The target was a histidine kinase/HSP90-like ATPase domain-containing protein from Cytophagales, possibly a single domain of it.

Target sequence: MKISQMLSSDLMFTNINTQPDKHPIFFYKGGINNDVVAKMKNLIDTKLKTTHQIHYKTRSILLELAQNIMSYSVEYNALDGEERVGLLALDETKDTFVFLTGNLINTQNQATLLAHAADINARDQKGLADLKLSLIKDNLMQKTKRAGIGLVQVAILSENGYQLKIKSINAQYAYLTIAVTIFKNS

Starting minibinder sequence: MSDKLMLLAYDAVRMGENNEERKKGAERQVKSLKKQGYSDKEIKEVIKFFQKLIKYFNDLDKQ

Folding the sequences together gives this model.
Amino acid sequence: MKISQMLSSDLMFTNINTQPDKHPIFFYKGGINNDVVAKMKNLIDTKLKTTHQIHYKTRSILLELAQNIMSYSVEYNALDGEERVGLLALDETKDTFVFLTGNLINTQNQATLLAHAADINARDQKGLADLKLSLIKDNLMQKTKRAGIGLVQVAILSENGYQLKIKSINAQYAYLTIAVTIFKNS
Amino acid sequence: MSDKLMLLAYDAVRMGENNEERKKGAERQVKSLKKQGYSDKEIKEVIKFFQKLIKYFNDLDKQ
């Protein structure tokens, strides 16, 4: 199955606008680095006409999603072997802003990510704040990467308006996709 | 240090792109906490925690 078919098979993933007479705020597939993220942040700052609250949520979710790609993607840029590759797009519908991300992961990590997503989905906003705090304490104590806190933060900021999907490709690789909806009038 | 202060501190520096932005975020949050009436002891604890957080995020940037 092609990656594009994976991305188009879910209701949230079909909310990215591909109509010929309308352009997404950005659509990027390639190496994800701080310079790319800075350009995306600037596009949000210049193109989104919305409230300060929605602007803050959108910028914050961008940073979390980009860091997830830089932390989890197992696909590397052919021109720069240290740079991790992913898909990161932001589009606007009548009532929403919609992020879509995609990146390759090792199948070994699939169970851990699904378990983490299940834990997040079982929690209300108070429970998400508690989980976030627990992960902050664990990461600082263990001096580990902050991976995992990012998805909790996305869930908090989107008010549970996100979906995570993992599709197996083969014995070694799976494809992780995340769709996040931000309502303009929330 | 209270759970509320830990979350506020984390959020104050999480969005910074570099050491300078993280320090500025921390300084703004400390000023806000002082205005809200937190004790000198609580402020000292938060400043120590900010130092730990900023180092943590700076170290992540190097990876």

Binding was never measured, and all structures and outcomes described here are computational predictions.

Under the paired replacements Lys52Glu and Phe57Ala, predicted affinity for the target fell sharply relative to the starting design. Both positions lay in helix 3 of the binder, where Lys52 had grazed target Leu140 and Phe57 had rested against target Arg146. The candidate could not be placed on the target with confidence, so its contacts were unknown. Loss of the aromatic ring, the charge reversal or both could have been responsible, and the starting design remained the running best.

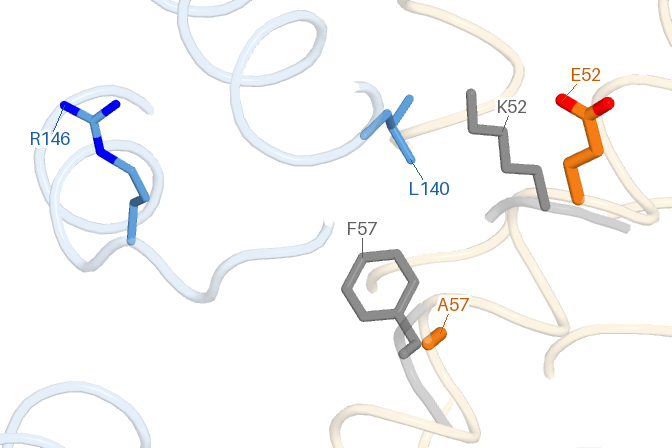
Lys52Glu and Phe57Ala with target Leu140 and Arg146; in the close-ups, old side chains are gray, new ones orange and target residues blue. The close-ups each come from a single predicted structure, whose polar contacts are dashed; the text counts only contacts that most of the models share.

Engineered into the running best, Glu17Met tightened predicted binding. Glu17, in a binder loop, had made no stable contact, whereas the methionine lay against target Asn34, Val37, Ala38 and Leu63. Nearby, binder Arg14 gained contact with target Leu63, and binder Met15 with target Tyr56. A flexible, nonpolar side chain probably suited this largely hydrophobic patch better than a carboxylate, which is costly to remove from water. The candidate became the running best.

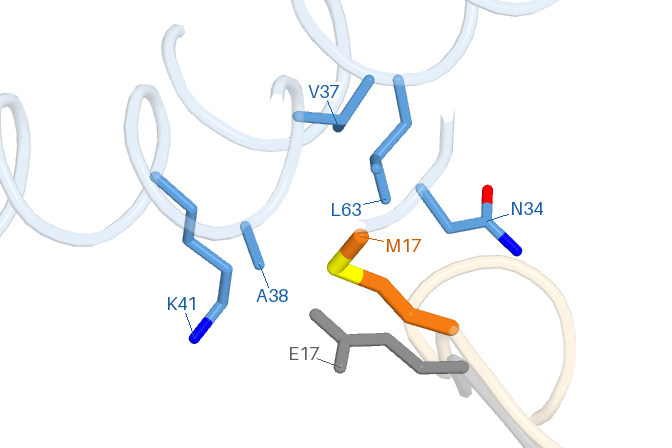
Glu17Met with target Asn34, Val37, Ala38, Lys41 and Leu63.

Applied to the running best, Met6Gln was predicted to disfavor binding. In binder helix 1, Met6 had touched both Leu133 and Lys137 of the target, but the glutamine retained only Leu133. The polar amide may have covered these side chains less well than methionine in this setting, and Met6 was kept.

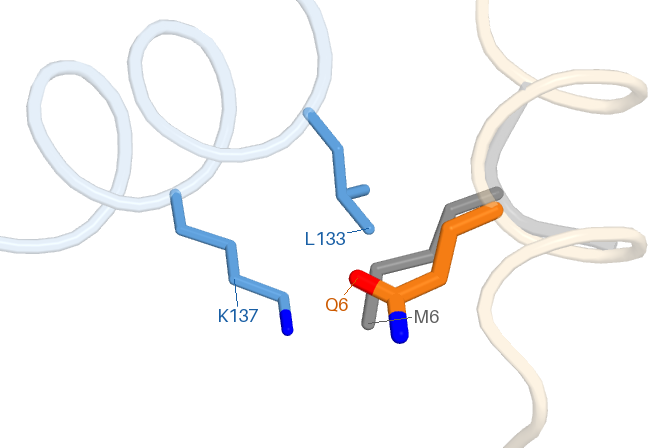
Met6Gln with target Leu133 and Lys137.

With Leu7Phe and Tyr10Phe together in helix 1, modelled affinity dropped steeply. Phe7 kept the leucine's contacts with target Lys132 and Leu133 and added Ala129 and Ile136. Phe10 met the same target residues as the tyrosine had, Lys132, Ile136 and Ile149, while binder Arg14 lost target Leu63. Broader contact at position 7 therefore did not make a better design. Crowding by the new ring or loss of the tyrosine hydroxyl might explain this, but the two were not separated, and neither replacement was retained.

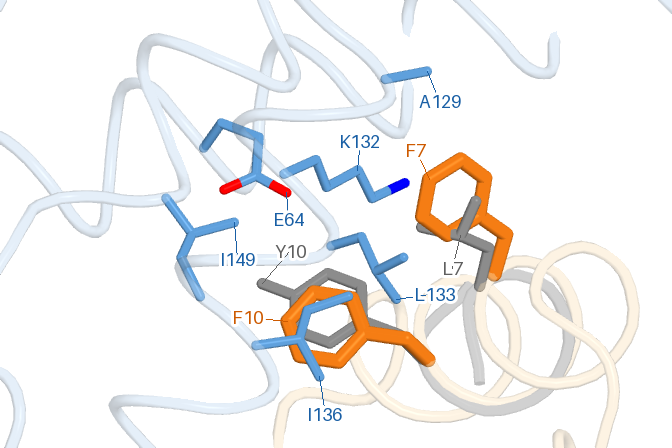
Leu7Phe and Tyr10Phe with target Glu64, Ala129, Lys132, Leu133, Ile136 and Ile149.

The next candidate, Met17Asp, loosened predicted binding. The short, charged side chain only brushed target Asn34 and no longer reached Val37, Ala38 or Leu63. Binder Arg14 and Met15 also gave up the contacts with target Leu63 and Tyr56 that had arrived with the methionine. This supported the inference that the patch preferred a long, nonpolar residue, and Met17 stayed.

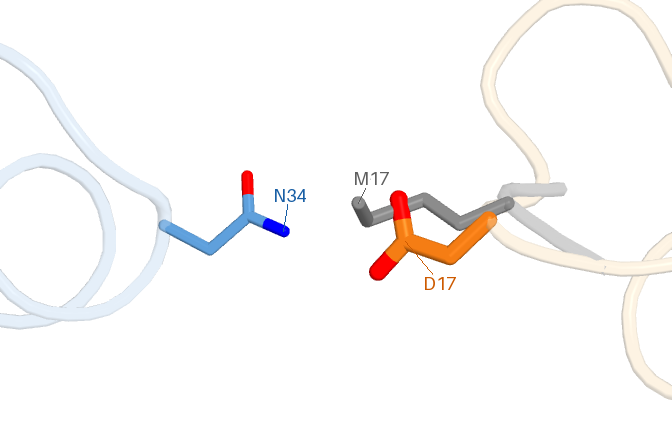
Met17Asp with target Asn34, the old binder laid onto the new pose.

Tyr10Gly strongly disfavored binding in the prediction. The tyrosine had spanned target Lys132, Ile136 and Ile149, and without it no reliable pose emerged. Glycine offers no side chain to cover such a surface and also tends to destabilize helices, so both the interface and helix 1 itself may have suffered. The running best was unchanged.

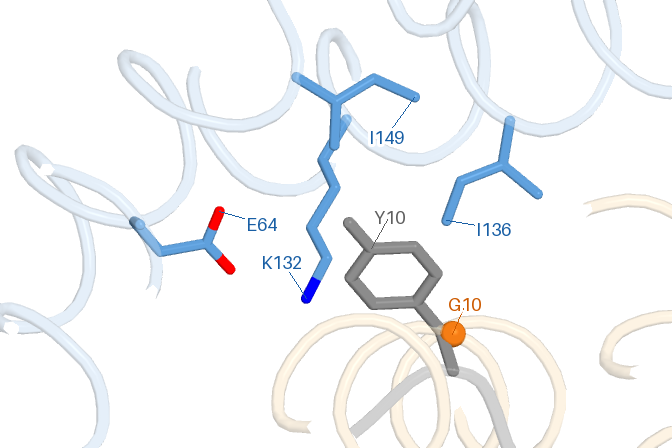
Tyr10Gly with target Glu64, Lys132, Ile136 and Ile149.

Under Ile47Val, computed affinity held about steady. Neither residue at this helix 3 position made lasting contact with the target, consistent with the small effect of removing a methyl group there. Binder Met17 picked up a contact with target Lys41 without evident benefit, and the replacement was not carried forward.

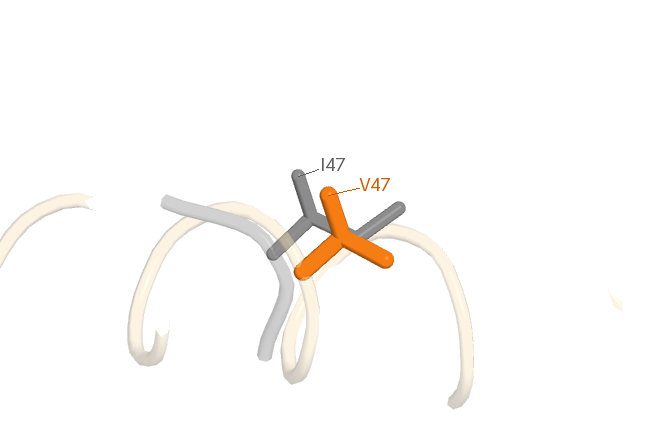
Ile47Val, with no target residue close enough to be drawn.

Introduced together into helix 3, Leu53Asn and Tyr56Leu greatly weakened predicted binding. Leu53 had leaned on target Leu140, which the asparagine scarcely reached. Binder Tyr56 had hydrogen-bonded to target Asn139 and lain against Asn139, Leu140 and Arg146, whereas the leucine met only Lys143. The binder also shifted on the target: its Met6 moved from Leu133 to Ile136, its Tyr10 traded Lys132 for Leu140, and its Arg14 left Leu63 and approached the like-charged Lys132. The pair seemed to have loosened the hold of helix 3 around target Leu140, though neither could be blamed alone, and both were discarded.

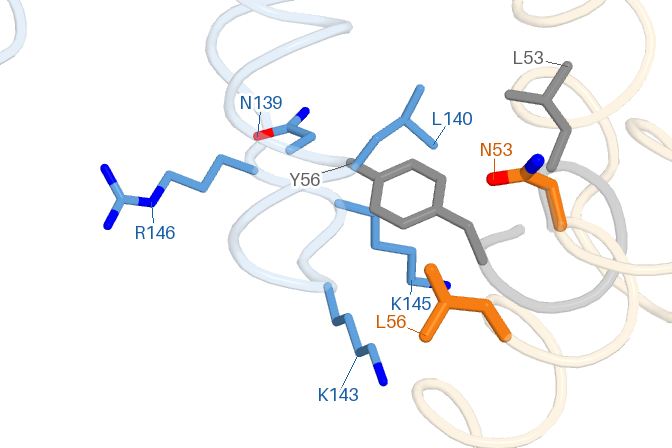
Leu53Asn and Tyr56Leu with target Asn139, Leu140, Lys143, Lys145 and Arg146.

Applied to the running best, Arg28Lys in helix 2 and Phe50His in helix 3 jointly favored predicted binding. Neither position engaged the target consistently before or after, so the contacts did not explain the gain. An effect on the binder's own fold was possible, but could not be assigned to either replacement. Both entered the running best.

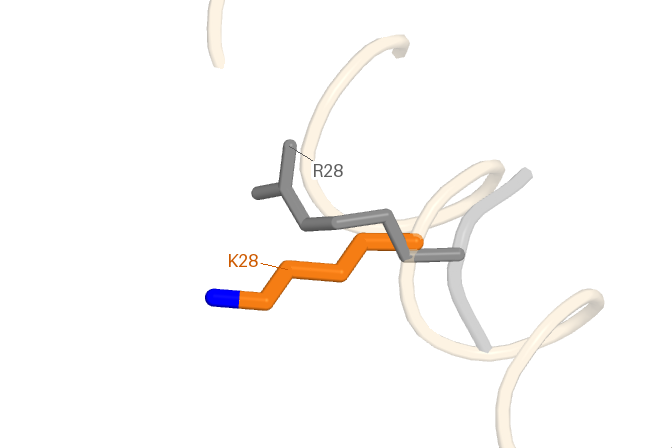
Arg28Lys, with no target residue close enough to be drawn.

Under Glu20Lys, predicted affinity scarcely moved. This helix 2 position stayed out of the interface with either charge, which probably explained its tolerance. Binder Met17 made a contact with target Asn34 that the running best now lacked, but this brought no clear advantage, and Glu20 was kept.

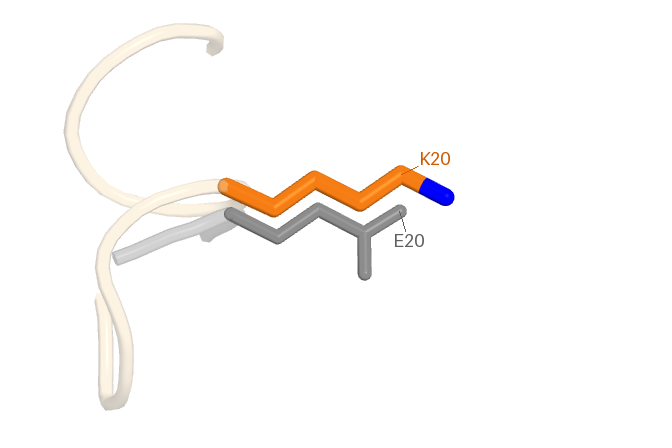
Glu20Lys, with no target residue close enough to be drawn.

Engineered into a running best that now carried Lys28 and His50, Met6Gln tightened modelled binding. As before, the glutamine kept target Leu133 and lost Lys137. Binder Leu7 gained target Ala129, but binder Asp3 exchanged a salt bridge with target Lys137 for proximity to the like-charged Asp130, and binder Asp11 lost a hydrogen bond to target Gln153. These mostly unpromising changes did not account for the improvement. Since the same replacement had been unfavorable earlier, its effect appeared to depend on the rest of the binder or on variability in the prediction. Gln6 was carried forward.

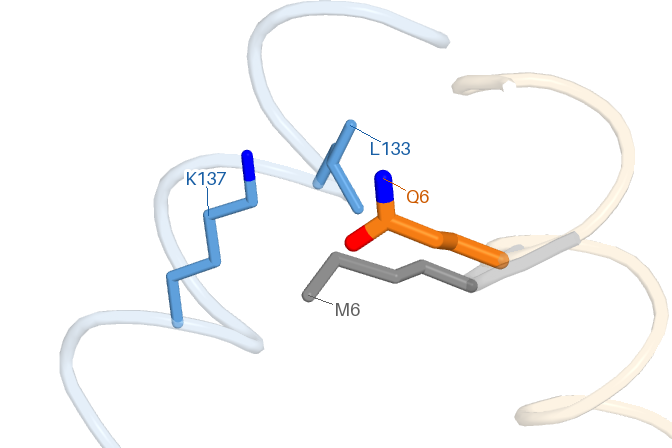
Met6Gln with target Leu133 and Lys137.

Leu53Val was essentially neutral for predicted binding. The smaller side chain still met target Leu140, suggesting that a modest hydrophobic group sufficed at this helix 3 position. Elsewhere, binder Met17 exchanged target Ala38 for Asn34, binder Tyr56 gained target Lys143, and binder Tyr10 lost target Lys132. With no net advantage, Leu53 remained.

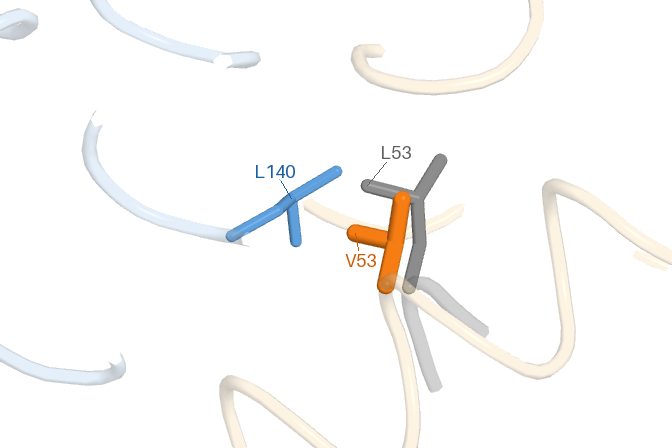
Leu53Val with target Leu140.

Under Tyr56Gln in the binder, expected affinity went down sharply. In the running best, this tyrosine lay against target Asn139 and Leu140 and hydrogen-bonded to the backbone of Thr144. The candidate yielded no trustworthy pose. Glutamine can form hydrogen bonds but lacks the broad, rigid ring, and the earlier candidate containing leucine here had also fared poorly. The site thus seemed to favor the combination of aromatic surface and polar tip, and Tyr56 was retained.

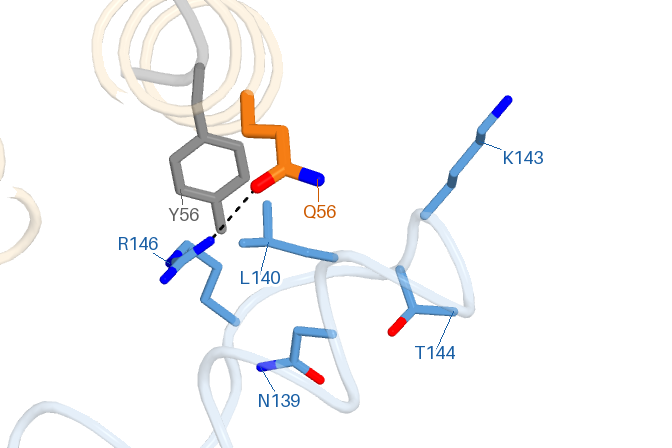
Binder Tyr56Gln with target Asn139, Leu140, Lys143, Thr144 and Arg146.

Engineered into the running best, Gln6Met and Met17Glu, both returns to starting residues, greatly loosened predicted binding. Met6 regained target Lys137, while Glu17 formed a salt bridge with target Lys41 in place of the methionine's contacts with Val37, Ala38 and Leu63. Binder Leu7 lost target Ala129 and binder Met15 lost target Arg59, although binder Asp3 moved clear of target Asp130. An exposed salt bridge was probably a poor substitute for nonpolar contact, in keeping with the other acidic variants at position 17, but position 6 may also have contributed. Neither reversion was kept.

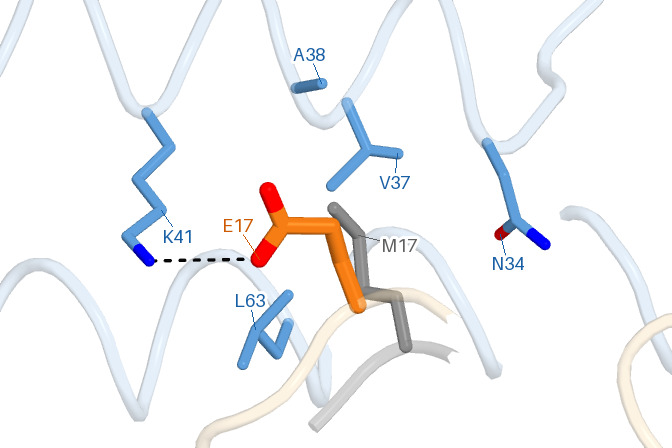
Met17Glu with target Asn34, Val37, Ala38, Lys41 and Leu63.

Applied alone, Tyr10Arg was predicted to be highly unfavorable for binding. As with glycine, the model could not settle on a pose. Arginine is large, but it would bring a positive charge beside target Lys132 and offer no aromatic ring to Ile136 and Ile149. Size alone was apparently insufficient, and Tyr10 stayed.

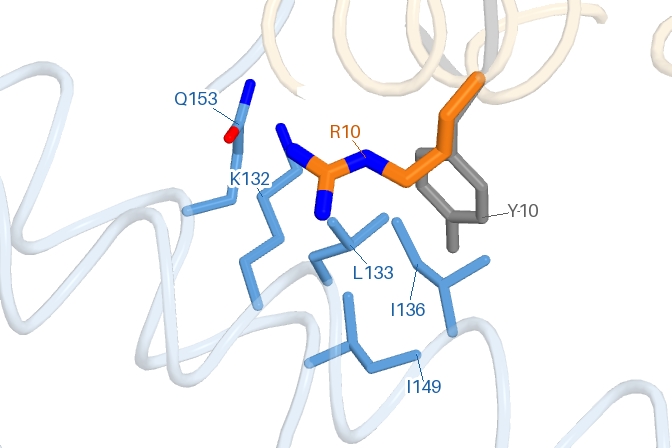
Tyr10Arg with target Lys132, Leu133, Ile136, Ile149 and Gln153, the variant laid onto the earlier design's pose.

Under Leu7Ile and Phe49Val, computed affinity declined steeply. In helix 1, Leu7 had fitted against target Ala129, Lys132 and Leu133, whereas the isoleucine only skimmed the last two. In helix 3, Val49 still met target Leu140 as the phenylalanine had, but binder Tyr56 lost that contact. Binder Met15 also lost target Arg59. Binder Asp3 left target Asp130 for a salt bridge with Lys137, and binder Arg14 added close contact with target Glu64, yet these gains did not compensate. Both new residues branch close to the backbone, which may have reduced their reach and suited the helices less well. Their effects were not isolated, and both were dropped.

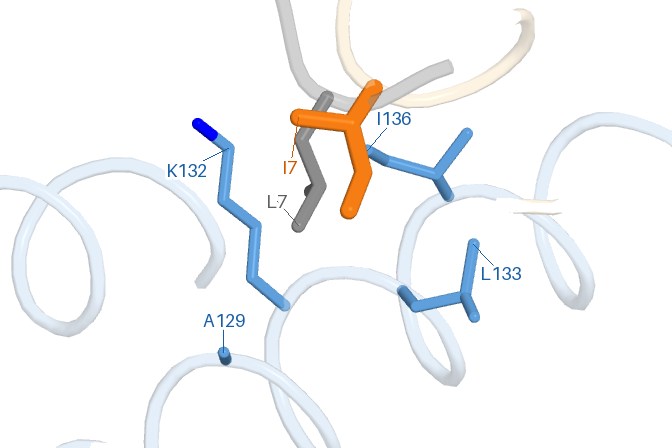
Leu7Ile with target Ala129, Lys132, Leu133 and Ile136.

Engineered into the running best, Met15Ala weakened predicted binding. From helix 1, the methionine had extended across target Tyr56, Arg59 and Ser60, whereas the alanine made only a glancing contact with target Leu63. Because alanine suits helices well, the lost side-chain surface was the likelier cause, and Met15 was kept.

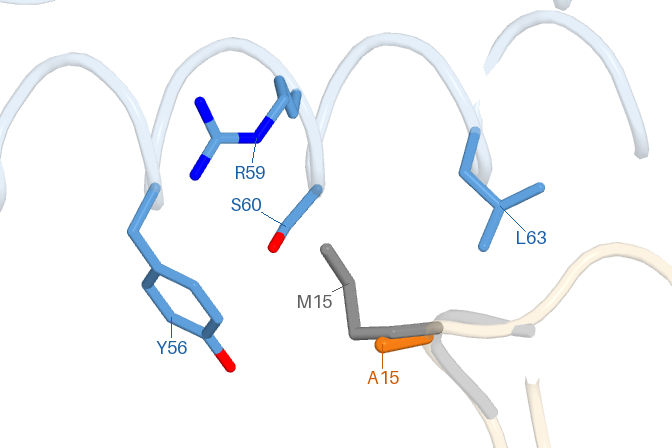
Met15Ala with target Tyr56, Arg59, Ser60 and Leu63.

The best design overall carried Met6Gln, Glu17Met, Arg28Lys and Phe50His. It was predicted to bind far better than the starting design, with a confidently modelled interface.

Final sequence: MSDKLQLLAYDAVRMGMNNEERKKGAEKQVKSLKKQGYSDKEIKEVIKFHQKLIKYFNDLDKQ

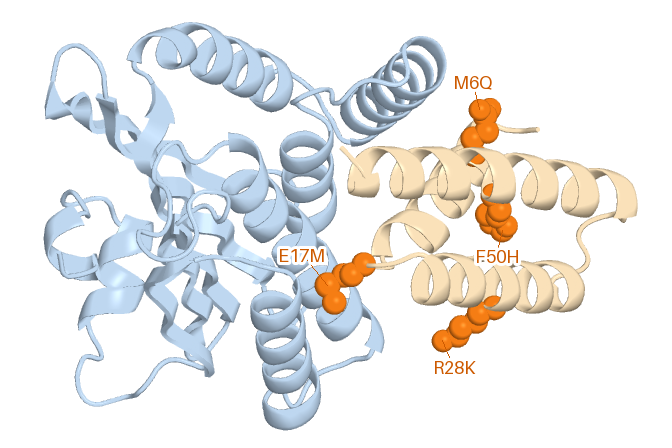
The final complex, with the target in pale blue, the binder in pale orange and the side chains that differ from the start as orange spheres.

Taken together, the predictions favored a binder with two tyrosines anchoring the interface: Tyr10 against target Lys132, Ile136 and Ile149, and Tyr56 against target Asn139 and Leu140, with a hydrogen bond to the Thr144 backbone. They also favored long, uncharged side chains at binder positions 15 and 17, with Met15 across target Tyr56, Arg59 and Ser60 and Met17 on the hydrophobic patch of Val37, Ala38 and Leu63. Leucine was the best-supported choice at position 7, beside target Leu133, and phenylalanine at position 49, beside target Leu140, although both were varied only in pairs. Position 53 accepted either leucine or valine against Leu140. Salt bridges from binder Asp11 to target Lys132 and from binder Arg14 to target Glu64 were present in both the starting and final designs, but were not tested directly, and position 6 showed no consistent preference.

The predictions argued against removing either aromatic anchor, shortening Met15 or placing an acidic residue at position 17, and, less specifically, against the combination of Glu52 and Ala57. They favored well-fitted nonpolar and aromatic contacts, and an extra contact or salt bridge did not in itself signal a better design.